Scientist: The target is a MerR family transcriptional regulator from Porphyromonadaceae.

Target sequence: MARRLFHRIKEVAHQLGEPVSTIRYWESVFPQISPQTTPKGVRQYTEKDIETFRAIRYLLREKGMTIEGAISQLNIKKTSLELRSDTLCQLRQIRHQLQALREALD

Starting binder sequence: NNMSPAEKKVYHKRMKKEYSATIDEILRPINYALNGGAGDFTLKEWQDLAARGLKYIPIVRPFLKQVAEDEAAAAQ

The two are predicted to dock like this:
């Protein structure tokens, strides 16, 4: 498996270090998670879905937010990310330039 | 300029150290944001990180150019 487009819930749970029951719970309470299902009803998670779960885990476990607080924060960040595509590209270019200067100063 | 070659070498070494430290300070939050920490930052915070880097790059580049010129002159 050199490349994977879709993941099953056990793999999502494994990558996050969270129980499957926790993944199911977050899916049930966060409207930002809407995984695709197969015609047979099996949930399939994209890399984008996994990134959303990582953000949820961070907000709940590391920042100590309530569920409601994390939902609000994700709505703000999702809109910001949709507006930020040029900013992310710019930030990567700035990182590259600073790294090159850092090496030249060595 | 009034600096001797030995004085220029001391100045270059000091400034290289200072610029390197500041670049490391600027890179730390950028690396964090790009390596999976994006959830910690608003759009404005990302724009502020970019702006700090953009402002600092043109400070360091001319210094490196001047160091190269000074070293070439000293070798002649």
């Amino acid at each position: 498996m050199a490349r994977r487009l879709f993941h099953r819930i056990k793999e999502v749970a494994h990558q996050l270090g969270e129980p499957v029951s926790t993944i199911r719970y977050w899916e049930s309470v966060f409207p930002q998670i809407s995984p695709q299902t197969t015609p047979k009803g099996v949930r399939q998670y994209t890399e984008k879905d996994i990134e959303t779960f990582r953000a949820i885990r961070y907000l709940l476990r590391e920042k100590g937010m309530t569920i409601e607080g994390a939902i609000s924060q994700l709505n703000i960040k999702k809109t910001s990310l949709e507006l930020r595509s040029d900013t992310l590209c710019q930030l990567r270019q700035i990182r590259h330039q600073l790294q090159a200067l850092r090496e030249a100063l060595d | 300029n009034n600096m001797s070659p030995a004085e220029k070498k001391v100045y270059h070494k000091r400034m290289k150290k200072e610029y390197s430290a500041t670049i490391d300070e600027i890179l730390r939050p950028i690396n964090y944001a790009l390596n999976g920490g994006a959830g910690d930052f608003t759009l404005k915070e990302w724009q502020d990180l970019a702006a700090r880097g953009l402002k600092y790059i043109p400070i360091v580049r001319p210094f490196l150019k001047q160091v190269a010129e000074d070293e070439a002159a000293a070798a002649q």

The structures and all effects on binding are computed estimates, with no experimental test behind them.

What does F63H do to the binder?

Colleague: It ranks lower than the starting design. Phe63, in the binder's second helix, rests against the target's Leu105. Histidine keeps no steady contact, and binder Val60 loses Leu105 too. A smaller, more polar ring is probably a poorer partner for that leucine.

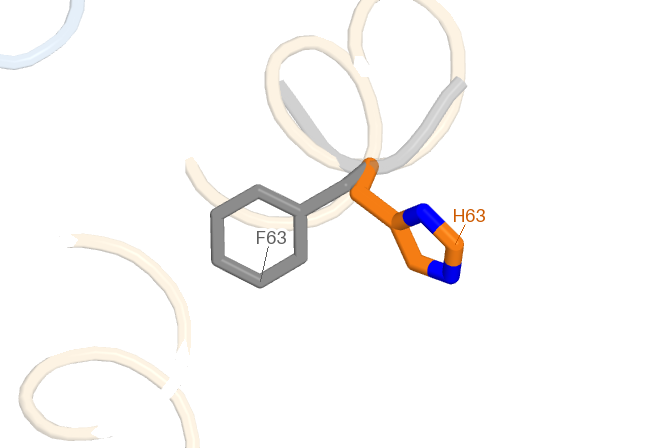
F63H, with no target residue near enough to draw; close-ups show the old side chain in gray, the new in orange and target residues in blue. These views use one predicted model apiece and draw its polar contacts as dashes; the description keeps to bonds found in a majority of the models.

Scientist: How about L49I, in the same helix?

Colleague: It comes out level. Leu49 only grazes the target's Leu91, as does isoleucine, so moving the branch point changes little.

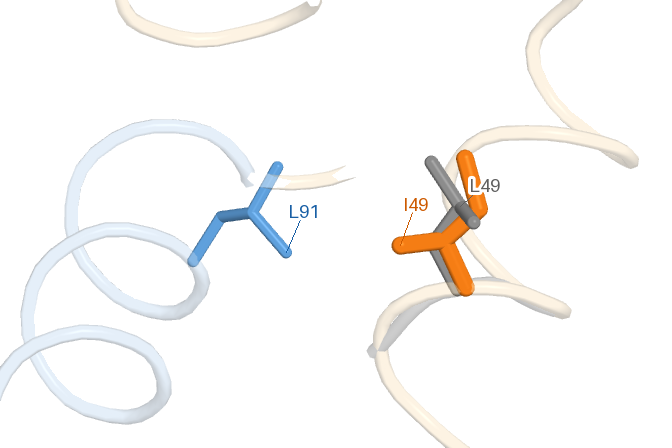
L49I beside target Leu91.

Scientist: And L49M?

Colleague: The ranking stays about the same. Methionine is longer and more flexible, but it too just brushes target Leu91.

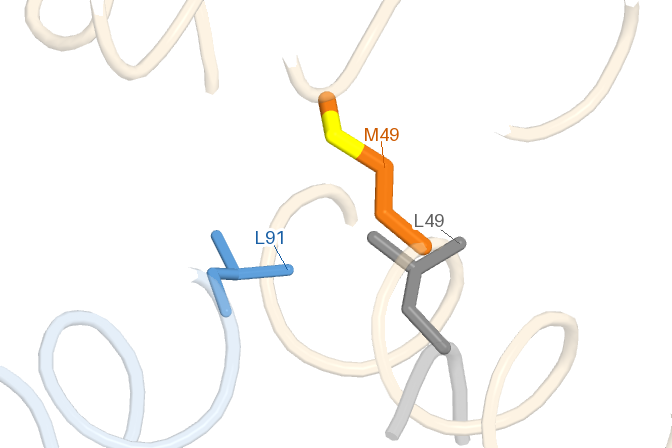
L49M beside target Leu91.

Scientist: What happens with L64F?

Colleague: It roughly ties with the running best. Leu64, further along the second helix, lies against target Ala104 and Leu105, and phenylalanine also reaches Leu101. Elsewhere, binder Ala50 meets target Leu91 while binder Val60 loses Leu105. This nonpolar patch seems to accept either hydrophobic side chain.

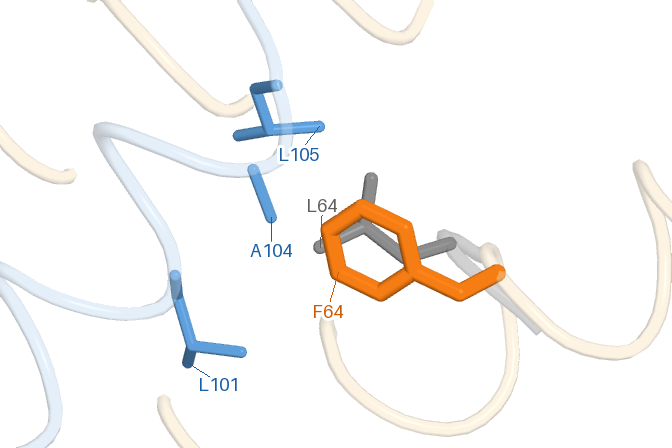
L64F with target Leu101, Ala104 and Leu105.

Scientist: What about D40M, in the loop between the binder's helices?

Colleague: The prediction hardly moves. Asp40 leans on the target's Tyr58 and hydrogen bonds to it, whereas methionine only skims target Ala55. The Tyr58 interaction appears dispensable.

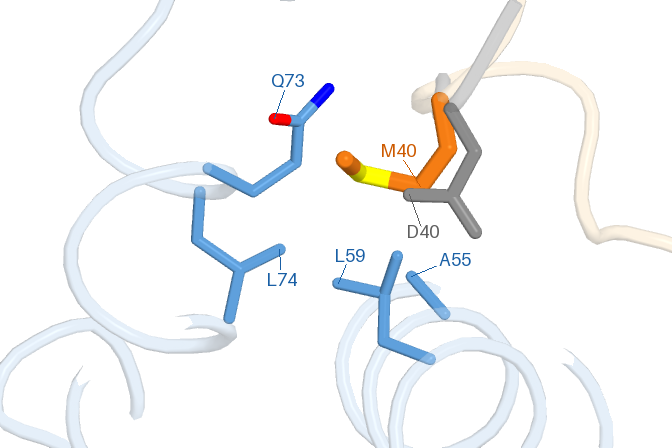
D40M with target Ala55, Leu59, Gln73 and Leu74.

Scientist: How does K16I fare in the first helix?

Colleague: This variant falls behind in the prediction. Lys16 lies against target Leu105, while isoleucine meets Leu98, Leu101 and Arg102 with the binder in a different pose. The swap may favor a less suitable arrangement, though the contacts alone don't establish why it ranks lower.

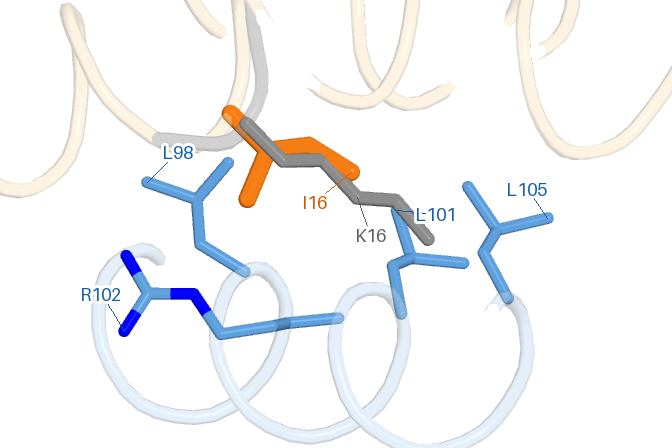
K16I with target Leu98, Leu101, Arg102 and Leu105.

Scientist: And S20A, one turn along?

Colleague: It ranks about the same. Ser20 sits against target Arg102, and alanine keeps that contact and adds Leu105. Both residues are small, and the hydroxyl seems unnecessary here.

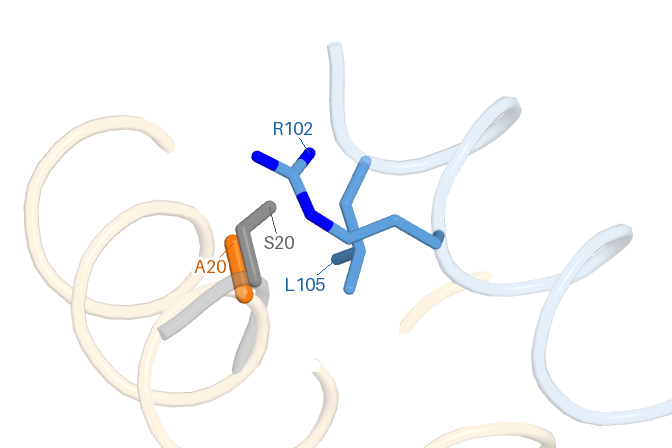
S20A with target Arg102 and Leu105.

Scientist: What does D40N do?

Colleague: It finishes even with the running best. Asparagine has aspartate's shape without its charge, and it loses target Tyr58 without finding a lasting partner. Binder Ala50 picks up target Leu91.

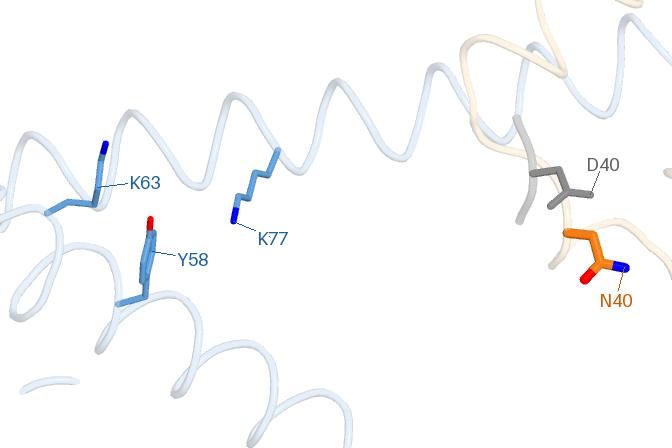
D40N with target Tyr58, Lys63 and Lys77.

Scientist: And D40A?

Colleague: That is also a tie. Alanine cannot make aspartate's side-chain hydrogen bond, but it nestles against target Ala55, Tyr58 and Leu59, and its backbone hydrogen bonds to Gln73 and Lys77. Binder Phe41 also meets Tyr58, and binder Glu45 forms a salt bridge with target Lys63. Since such different contacts rank alike, position 40 probably contributes little to predicted binding.

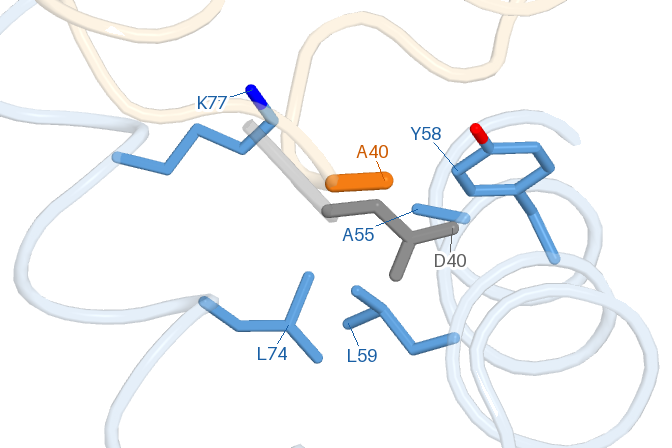
D40A with target Ala55, Tyr58, Leu59, Leu74 and Lys77.

Scientist: What about I57D, in the second helix?

Colleague: It ranks far lower. Ile57 fits against target Gln97, Leu98 and Leu101, but with aspartate the binder has no reliably predicted placement. The likely cause is that a charge among those leucines sheds water without finding a compensating partner. The starting design remains the running best.

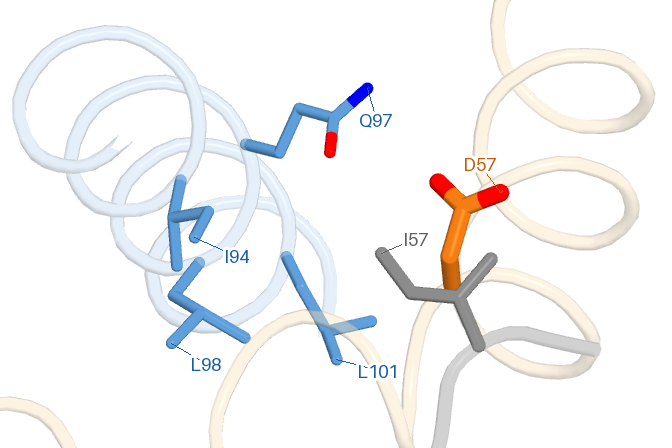
I57D with target Ile94, Gln97, Leu98 and Leu101.

Scientist: How does P29A+L54W compare?

Colleague: It comes out ahead in the prediction and becomes the running best, so both mutations carry forward. In the second helix, Leu54 touches target Ile94. Tryptophan keeps that contact, extends to Gln93 and hydrogen bonds to Gln90. Its broad ring and NH group plausibly suit a spot where nonpolar and polar residues meet.

Position 29 has no steady target contact before or after, although replacing proline could make the first helix more regular. Binder Ile30 gains target Ile94, binder Asn31 hydrogen bonds to target Arg95, and binder Leu49 settles onto target Leu91, while binder Ile23 loses target Leu101. Neither mutation appears alone, so the credit cannot be divided.

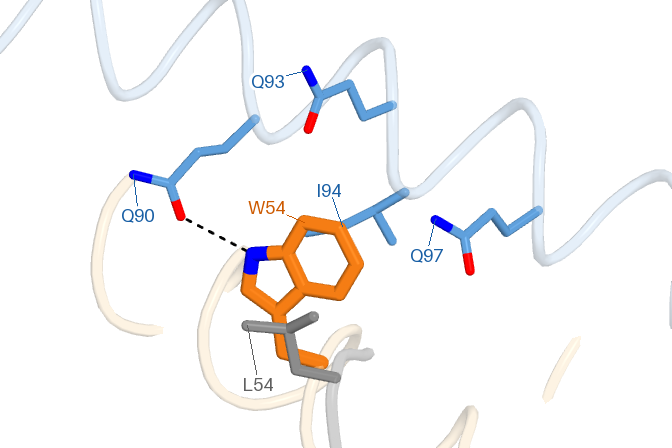
L54W with target Gln90, Gln93, Ile94 and Gln97.

Scientist: On that background, what does I30D do?

Colleague: The variant ranks lower. Ile30, in the first helix, sits against target Leu91, Ile94 and Arg95, whereas aspartate makes only glancing contact with Leu91, Ile94 and Leu98. It forms no salt bridge with Arg95, and a new contact between binder Trp46 and target Thr87 does not make up the difference. This spot seems to need hydrophobic bulk.

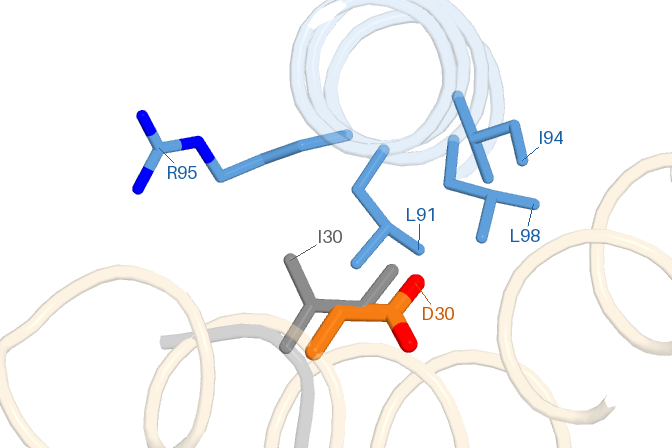
I30D with target Leu91, Ile94, Arg95 and Leu98.

Scientist: And G53Y+L64Q, both in the second helix?

Colleague: Together they come out far behind in the prediction. Gly53 hardly reaches target Ile94, while tyrosine presses against it. Leu64 now covers target Leu101, Ala104 and Leu105, and glutamine gives up Leu101. Binder Trp46 gains target Thr87, but binder Lys16 and Tyr19 lose Leu105, and binder Ser20 loses the hydrogen bond it makes to Arg102 in the running best. Tyrosine may crowd the interface, glutamine may be too polar for its patch, or both; this variant cannot separate them.

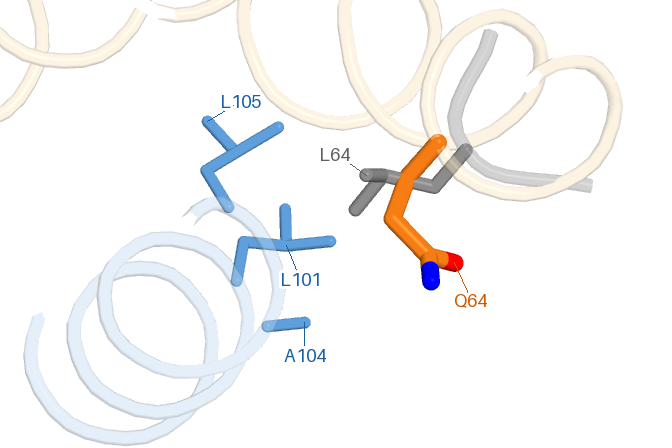
L64Q with target Leu101, Ala104 and Leu105.

Scientist: What does L49I do on the current running best?

Colleague: It again ranks about level. Leu49 now makes full contact with target Leu91, and isoleucine preserves it, so either shape appears to serve.

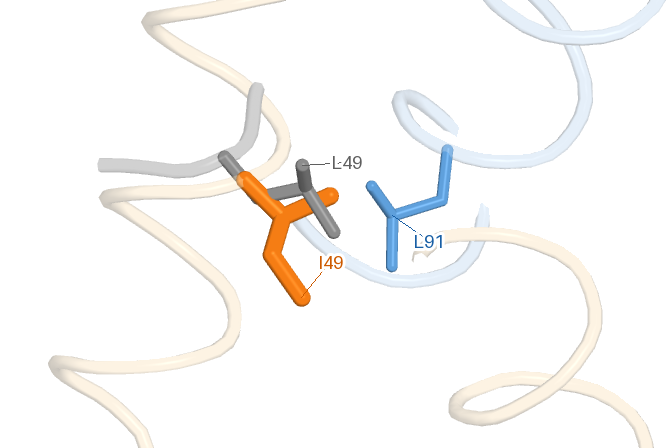
L49I with target Leu91.

Scientist: How about I57E?

Colleague: It lands far behind in the prediction. Ile57 here contacts target Ile94, Gln97, Leu98 and Leu101, while glutamate only brushes Gln97. Binder Ala50 gains target Leu91, but binder Ile30 loses Ile94, Leu64 loses Leu101, and Arg61 loses its hydrogen bond to Gln97. As with aspartate, a negative charge seems to disrupt this hydrophobic center, and the extra length does not rescue it.

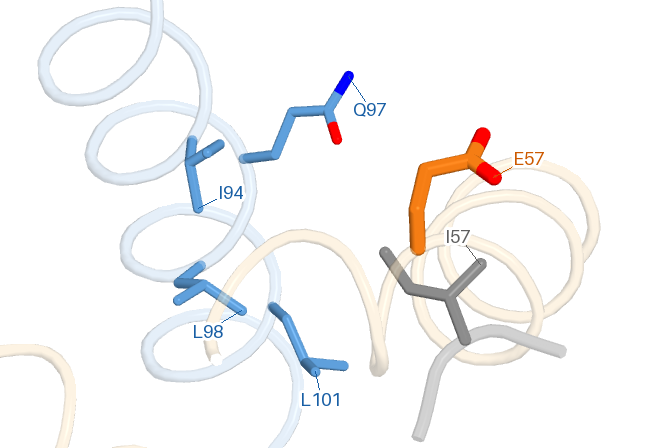
I57E with target Ile94, Gln97, Leu98 and Leu101.

Scientist: And W46L, near the start of the second helix?

Colleague: It ranks higher and is kept as the running best. Leucine meets target Arg84 and Leu88, just as tryptophan does, and the backbone of binder Phe41 regains a hydrogen bond to Arg84. The smaller side chain may let the loop settle, though the contacts explain the gain only in part.

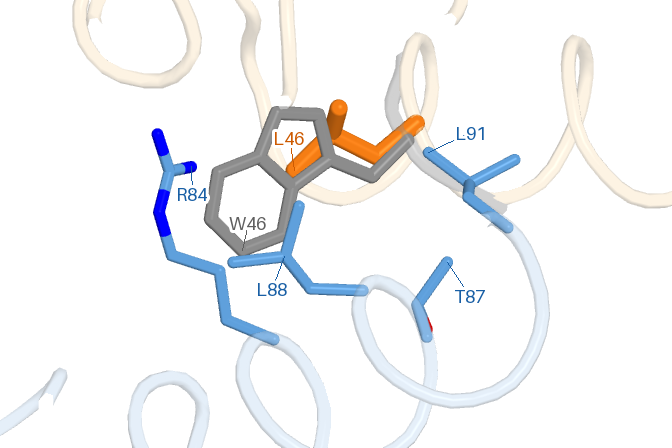
W46L with target Arg84, Thr87, Leu88 and Leu91.

Scientist: Which design is best overall?

Colleague: The one carrying P29A+W46L+L54W. It ranks far higher than the start, and its interface is predicted with confidence.

Final binder sequence: NNMSPAEKKVYHKRMKKEYSATIDEILRAINYALNGGAGDFTLKELQDLAARGWKYIPIVRPFLKQVAEDEAAAAQ

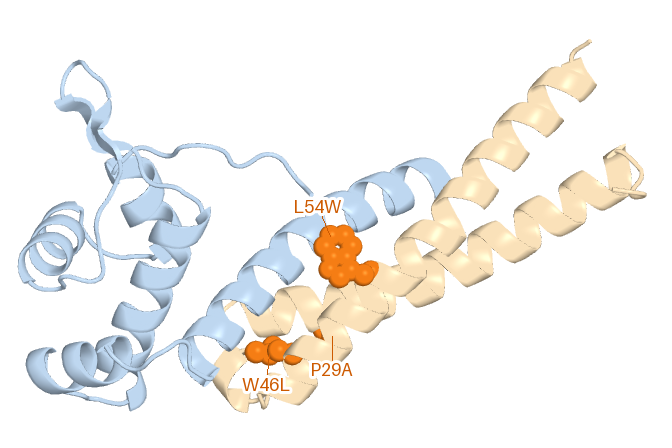
The final complex, with the target in pale blue, the binder in pale orange and the side chains that differ from the start as orange spheres.

Scientist: What does this target want from a binder?

Colleague: The predictions favor hydrophobic coverage of the target's helical stripe of Leu88, Leu91, Ile94, Leu98, Leu101 and Leu105. The clearest support is for isoleucine at binder positions 57 and 30 and phenylalanine at 63. Binder Ile23, Ile26, Leu27, Leu34 and Val60 line the same stripe, though no variant tests them. Position 64 accepts leucine or phenylalanine, position 49 tolerates similar nonpolar side chains, and position 46 does better with leucine than tryptophan. Trp54 is favored together with Ala29.

Polar contacts flank the stripe in the final model: binder Asp24 pairs with target Arg102, Asn31 with Arg95, Trp54 with Gln90, Arg61 with Gln97, and the loop backbone with Arg84. Small residues suit binder position 20, while position 40 is permissive.

The predictions argue against acidic residues at binder position 57, aspartate at 30, histidine at 63, isoleucine in place of Lys16, and Tyr53 combined with Gln64. Above all, they favor keeping charge out of the hydrophobic center and placing polar groups along its edges.